# Nanobody design against a DUF2577 domain-containing protein

The target is a DUF2577 domain-containing protein.

Target sequence: MSELVGVIQQIVQNTIQAMKLSDKATGTVESVAPLRIKVDDSMQSIPESALILTDTVKERIVPVQNGEGTVIIREGLKPGDKVLMMRVQRGYQYIILSKIT

Starting nanobody, numbered sequentially along the chain: EVQLVESGGGLVEAGGSLRLSCVASGLTFSTYDMAWFRQVPGQEREFVSHIGRSGRATYYADSVKGRFTISRDNAKNAMYLQMNELKPDDTAVYYCAANDTGKSRVYTRHTVNFWGQGTQVTVSS

Structure prediction before any mutation:
Amino acid sequence: MSELVGVIQQIVQNTIQAMKLSDKATGTVESVAPLRIKVDDSMQSIPESALILTDTVKERIVPVQNGEGTVIIREGLKPGDKVLMMRVQRGYQYIILSKIT
Amino acid sequence: EVQLVESGGGLVEAGGSLRLSCVASGLTFSTYDMAWFRQVPGQEREFVSHIGRSGRATYYADSVKGRFTISRDNAKNAMYLQMNELKPDDTAVYYCAANDTGKSRVYTRHTVNFWGQGTQVTVSS
């Protein structure tokens, strides 16, 4: 009886993974050059090659009026920032959706 | 104490190239956005270019866009300005500039917290 339940649970887990379903994850920025993010509740650290940044987390620099300089209107990711991510391709890639508190 | 040291200036003919370097000490370089300014005697310092702390974001003054390239190497605590197609109007003292972005996000001649001593670039016709 418990062996059958275990087999069924494994089949369900394998089927879900085979469907290439996305899920959400949270993480903490470890470094920014190179970009590296630790997945919360995990020992896993995601390297830059597996990360896809949305525009909302990128640094944005715009000119000050009259060309006298620049201002940073969005500072981008920094170490210690918390991020909301979408896990895709069975965890081979993560899309960084936004900073969170 | 924060120190910014420029190098690589010199005399070059119009149409030539120079590469400026700025080496920083006394700060955690990877947390600072960096910029280049320049100054002709008798004039105010003029913005040239800005690079974000990760090296991904850049901005250029219209007068240098397409000719100058800003870059940085955080492992060496260094920022660079590759200047191509130099014109006599590019003759100036070039200054490395930085702000702690936790204190100031504005990079103008009036708002920069840290300056280097400058390196002279002279472009002859």
């Amino acid at each position: 009886m418990s062996e059958l339940v275990g087999v069924i649970q494994q089949i369900v887990q394998n089927t879900i993974q085979a469907m290439k379903l996305s899920d959400k994850a949270t993480g903490t920025v470890e470094s920014v050059a190179p970009l590296r993010i630790k997945v919360d509740d995990s020992m896993q650290s995601i390297p830059e090659s597996a990360l896809i940044l949305t525009d909302t987390v990128k640094e944005r620099i715009v000119p000050v009026q009259n060309g006298e300089g620049t201002v940073i209107i969005r500072e981008g990711l920094k170490p210690g920032d918390k991020v909301l991510m979408m896990r895709v391709q069975r965890g081979y890639q993560y899309i960084i959706l936004s900073k969170i508190t | 104490e924060v120190q910014l040291v420029e190098s690589g200036g010199g005399l070059v003919e119009a149409g030539g190239s120079l590469r400026l370097s700025c080496v920083a000490s006394g700060l955690t370089f990877s947390t600072y956005d960096m910029a280049w300014f320049r100054q002709v005697p008798g004039q105010e310092r003029e913005f040239v270019s800005h690079i974000g702390r990760s090296g991904r974001a850049t901005y250029y003054a219209d007068s240098v866009k397409g000719r100058f390239t800003i870059s940085r190497d955080n492992a060496k605590n260094a920022m660079y300005l590759q200047m191509n197609e130099l014109k006599p109007d590019d003759t100036a003292v070039y200054y490395c500039a930085a702000n702690d972005t936790g204190k100031s996000r504005v990079y103008t001649r009036h708002t920069v917290n840290f300056w280097g001593q400058g390196t002279q670039v002279t472009v002859s016709s």

All structures and outcomes here are computed predictions, not measurements.

## 1. R53H, R56W, R105L and T108M

In CDR2, R53 hydrogen-bonds to the target's L77 backbone, while R56 bonds to the target's V32 backbone and pairs with its E48. In CDR3, R105 forms a salt bridge with target E75, and T108 rests against target V64.

Predicted binding is sharply reduced, and the variant has no reliable placement. Losing three arginines may strip away too many polar contacts, but the mutations cannot be judged separately.

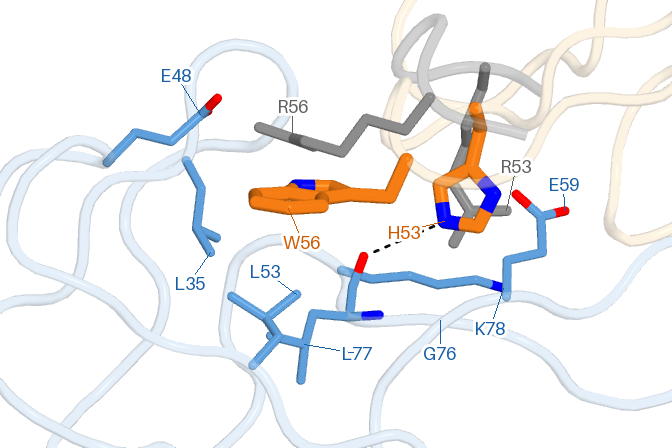
R53H and R56W near target E48, L77 and K78, with old side chains in gray, new ones in orange and target residues in blue. The close-ups each come from a single predicted structure, whose polar contacts are dashed; the text goes by what most predictions agree on, which may be fewer bonds.

## 2. G52Y

G52 in CDR2 only grazes target E59 and I61.

The result is a large predicted loss. The tyrosine lies against target E59 and I72, while binder D33 loses its contact with I72. The ring may be crowding a spot where the nanobody needs to sit close.

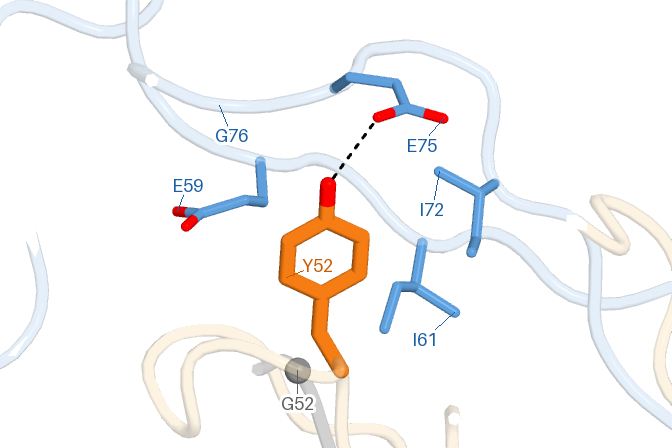
G52Y with target E59, I61 and I72.

## 3. G52F

The same glycine, lightly touching target E59 and I61, now becomes phenylalanine.

This variant comes out far behind in the prediction. The ring reaches target E59, I61, I72 and E75, and binder D33 again leaves I72. Both aromatics add contacts yet fare badly, which points to bulk rather than the tyrosine hydroxyl.

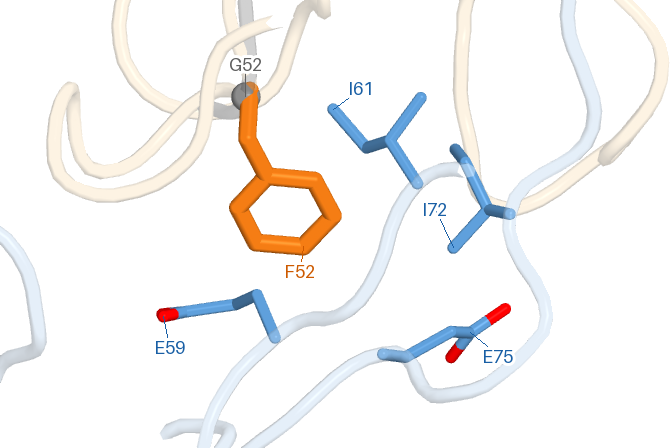
G52F among target E59, I61, I72 and E75.

## 4. R109K

R109 in CDR3 makes only a glancing contact with target E68.

Predicted binding is essentially unchanged, and the parent sequence stays. Lysine keeps both the positive charge and the faint contact, which probably explains the tolerance.

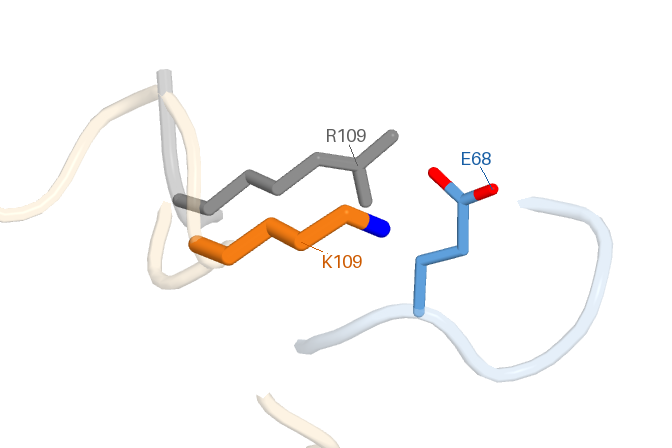
R109K beside target E68.

## 5. G52E

Glutamate replaces the glycine at the edge of target E59 and I61.

The predicted loss is large, with no dependable pose. Repulsion from target E59 could contribute, but the simplest reading of all three substitutions is that position 52 has little room.

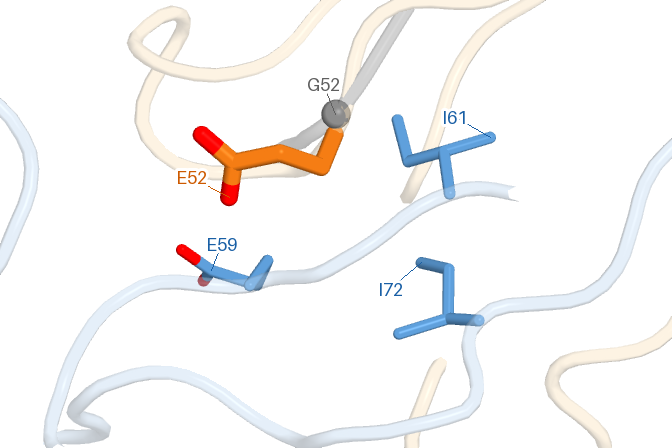
G52E with target E59, I61 and I72.

## 6. S54H, R56S, Y59L and Y107A

S54 skims target V32 and A33, and R56 engages target V32 and E48. Y59 leans on target P63 and T70, while Y107 forms a backbone-to-backbone hydrogen bond with that same T70.

Predicted binding drops steeply, and no credible complex emerges. Alanine could still make the backbone bond, but removing two aromatic rings may deprive the loops of support. No single mutation can be blamed.

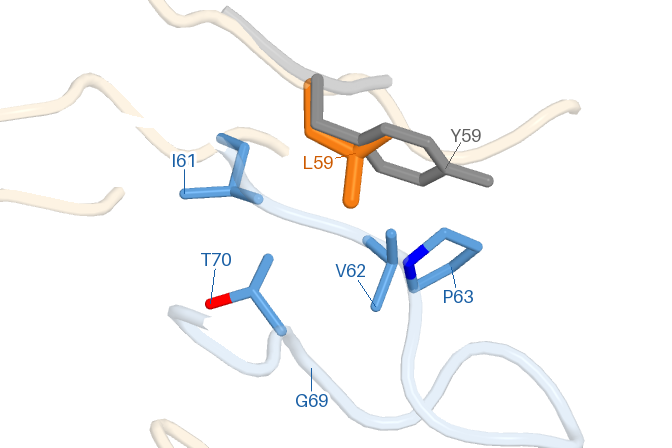
Y59L near target I61, P63 and T70.

## 7. T31S, R53N, R56E and Y59S

T31 in CDR1 has no consistent target contact. R53 meets target L77 and K78, R56 holds target V32 and E48, and Y59 covers target P63 and T70.

Predicted binding is improved, and this variant becomes the parent sequence. N53 keeps the bond to the target's L77 backbone and uses its own backbone to bond to target E59. S31 brushes target K78 and P79, S59 makes only light contacts, and framework F47 extends to target E68.

Removing an arginine from beside target K78 may ease repulsion. However, E56 trades a salt bridge for a like charge near target E48, so the contacts explain the gain only partly, and the credit belongs to the set.

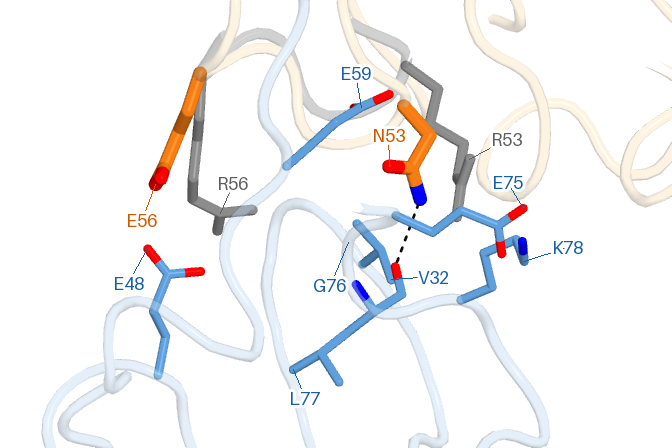
R53N and R56E with target V32, E48, E59, L77 and K78.

## 8. D33T, A57L, Y107F and R109L

D33 touches target I72 and sits near the like-charged E59, and A57 lies against target E59 and I61. Y107 bonds to the target's T70 backbone, and in this parent R109 forms a salt bridge with target E68.

The variant falls far behind in the prediction and lacks a trustworthy pose. Leucine may crowd position 57, and L109 cannot keep the salt bridge, but neither effect is isolated.

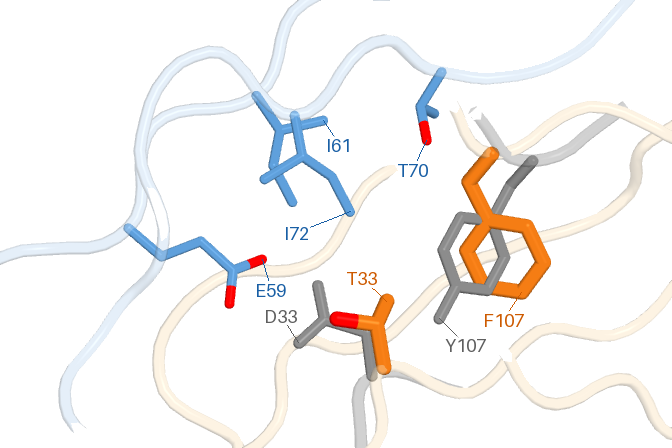
Y107F and D33T with target E59, I61, T70 and I72.

## 9. S31Y, D33R, A57T and V106S

S31 lightly touches target K78 and P79, as V106 does target T70 and V71. D33 and A57 flank target E59, contacting the target's I72 and I61 respectively.

A large predicted loss follows, with the binding mode unresolved. Arginine might seem a natural partner for target E59, but three side chains grow at once, and the added bulk may outweigh any attraction.

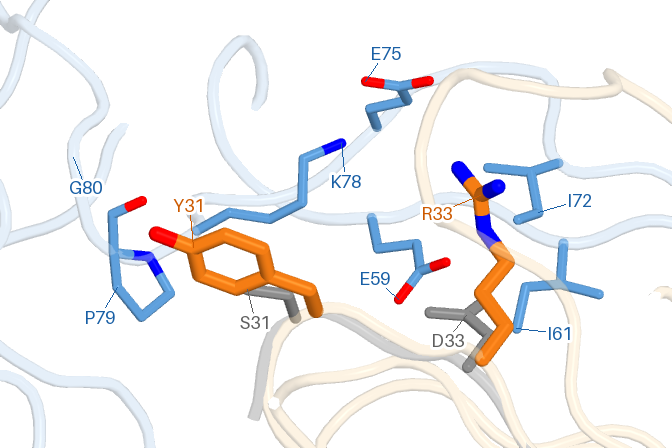
D33R and S31Y, overlaid on the parent's pose, near target E59, I72, K78 and P79.

## 10. S31K, G52F, S59D and R105Y

S31, G52 and S59 touch the target only lightly. R105 bonds backbone to backbone with target I72 and pairs with target E75.

Predicted binding is greatly reduced, and the nanobody finds no convincing position. G52F was already costly alone and may be enough to explain this, though tyrosine at 105 also cannot form the salt bridge.

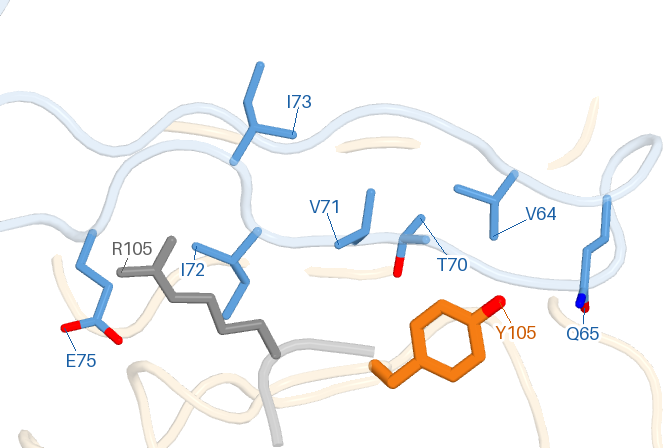
R105Y, overlaid on the parent's pose, near target V71, I72 and E75.

## 11. T108I

In the parent sequence, T108 sits at the fringe of target V64, E68 and G69.

This single mutation brings a large predicted loss and leaves the pose uncertain. Such faint contacts do not explain the result. A small polar side chain may help CDR3 keep its shape here.

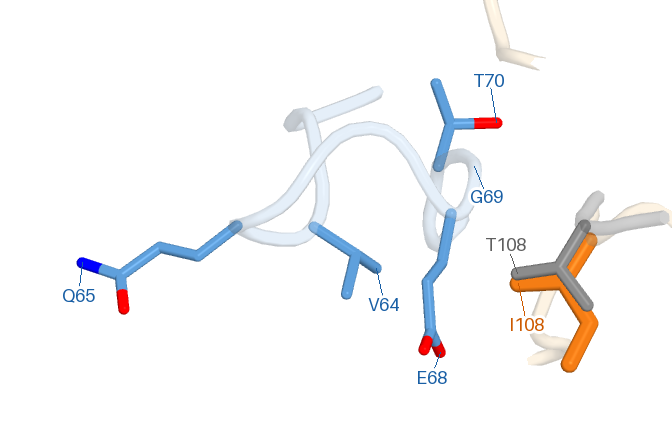
T108I beside target V64, E68 and G69.

## 12. Y107F

Y107 engages target T70 through a hydrogen bond between their backbones, and the mutation removes only its hydroxyl.

The variant comes out ahead in the prediction and is carried forward as the parent sequence. F107 keeps the backbone bond, and the differences appear elsewhere. Binder D100 gains a salt bridge with target K78, T101 settles against target I72 as D33 leaves it, and S59 closes on target I61.

Losing the hydroxyl may let CDR3 seat more snugly. Variant 8 also contained Y107F, so its loss probably came from the accompanying mutations or their combination.

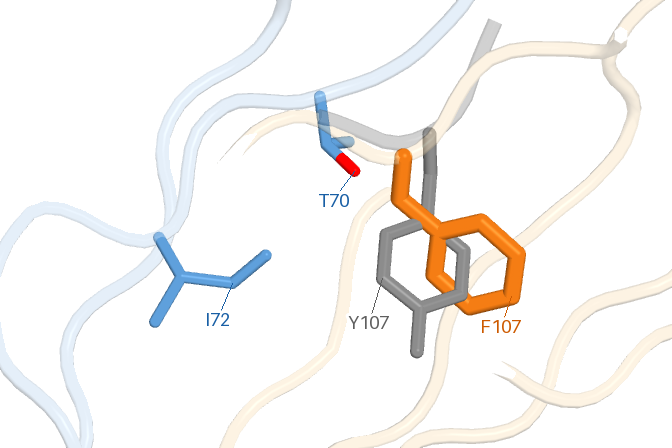
Y107F with target T70 and I72.

## 13. S30F, H50V, T101W and R105Y

S30 grazes target V32 and P79. H50 spans target I61, T70 and I72 and hydrogen-bonds to T70. T101 bonds to target E75 and K78, and R105 pairs with the same E75.

Predicted binding falls heavily, without a reliable pose. Several central polar side chains give way to hydrophobic ones, a plausible cause that cannot be assigned to one site.

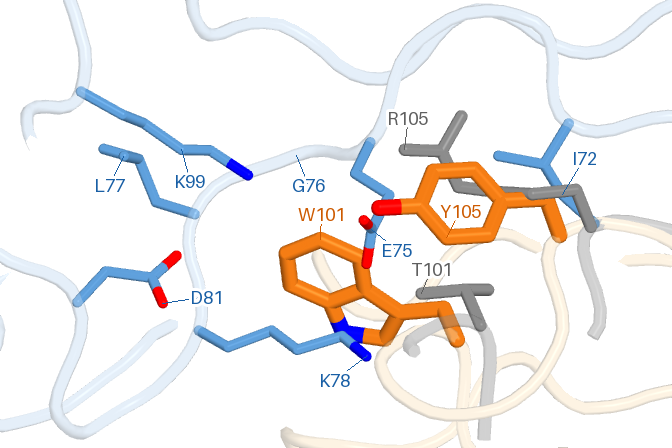
R105Y and T101W, overlaid on the parent's pose, near target I72, E75 and K78.

## 14. T101V

T101 nestles against target I72 and E75 and hydrogen-bonds to target E75 and K78.

Despite the similar shape of valine, the predicted loss is large. V101 still touches target I72 and E75, but its hydrogen bonds are gone, as is the salt bridge from binder D100 to target K78. The threonine hydroxyl therefore seems to organize this charged patch.

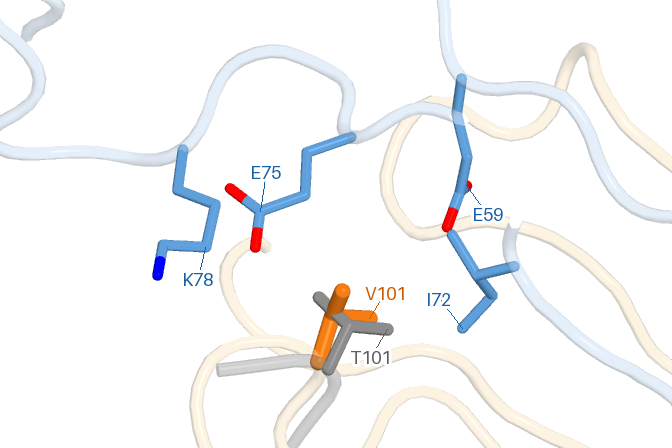
T101V among target I72, E75 and K78.

## 15. N53R, S59Y, G102S and R105L

N53 bonds to target E59 and L77, and S59 contacts target I61; both revert to their starting residues. G102 skims target E75 and K78, beside the salt bridge from R105 to E75.

The prediction puts this variant far behind. R53 shifts its bond from the target's L77 backbone to G76, Y59 returns to target P63 and T70, and S102 has no steady contact. L105 keeps the backbone bond to target I72 but loses the salt bridge. The links from binder D100 to target K78 and binder T101 to target E75 also disappear, suggesting that the polar network has come apart.

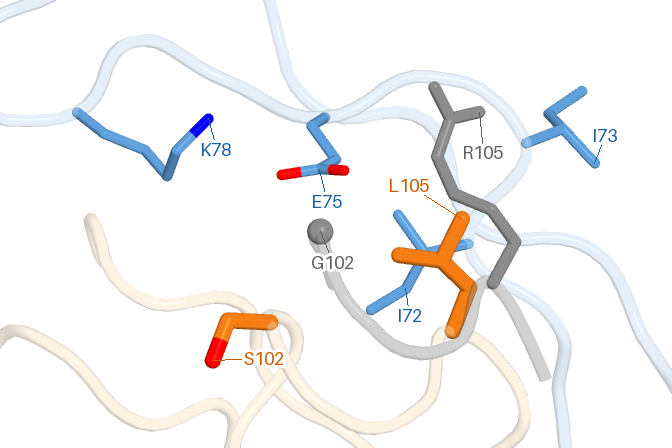
R105L and G102S with target I72, E75 and K78.

## 16. N53R, T101P, G102R and R105K

N53 bonds to target E59 and L77, while T101, G102 and R105 gather around target E75, with T101 and G102 also reaching target K78.

Predicted binding is much reduced, and no pose is well defined. Lysine preserves the charge at 105, but proline removes the T101 hydroxyl, and the new arginines may repel target K78. Their separate effects are unknown.

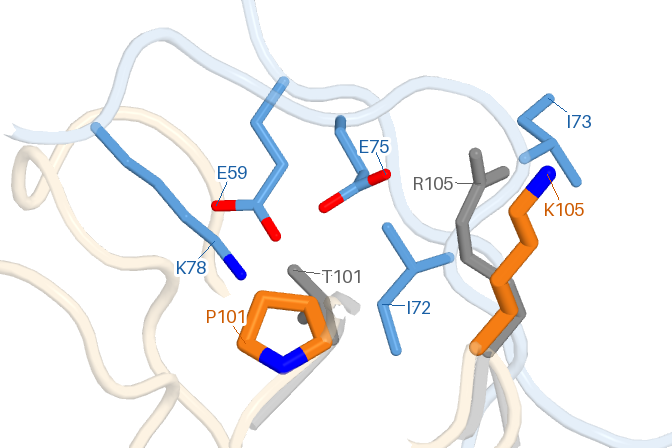
R105K and T101P, overlaid on the parent's pose, near target I72, E75 and K78.

## What the target wants

The best design is variant 12, which carries T31S, R53N, R56E, Y59S and Y107F and has a confidently predicted interface.

Final sequence: EVQLVESGGGLVEAGGSLRLSCVASGLTFSSYDMAWFRQVPGQEREFVSHIGNSGEATSYADSVKGRFTISRDNAKNAMYLQMNELKPDDTAVYYCAANDTGKSRVFTRHTVNFWGQGTQVTVSS

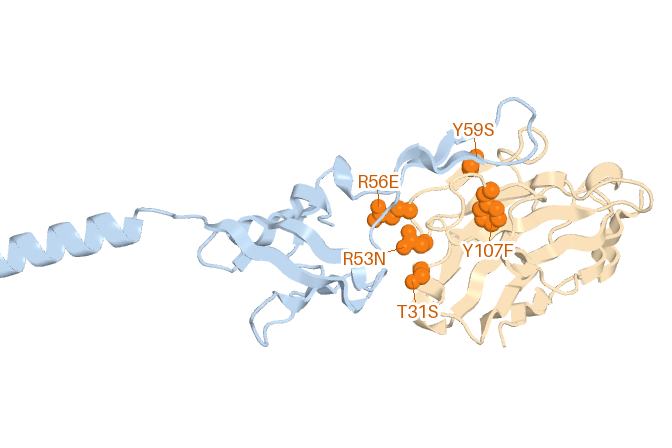
The final complex, with the target in pale blue, the nanobody in pale orange and the side chains that differ from the start as orange spheres.

The predictions favor a nanobody that grips the target's T70–I72 strand through backbone hydrogen bonds from positions 105 and 107, with phenylalanine preferred over tyrosine at 107. Binder F47, H50, A57 and S59 cover the neighboring surface around target I61 and T70, although none was tested alone.

Around target E75 and K78, the favored side chains are polar and complementary: aspartate at 100, arginine at 105 and, with the clearest evidence, threonine at 101. Binder N53 bonds to target E59 and L77, and R109 pairs with target E68; lysine at 109 was tolerated in the starting design.

The predictions argue against bulky or acidic replacements for G52, and against exchanging the threonines at 101 and 108 for hydrophobic residues. Extra contact alone does not bring a predicted gain on this surface, where a close fit and intact polar links appear to matter more.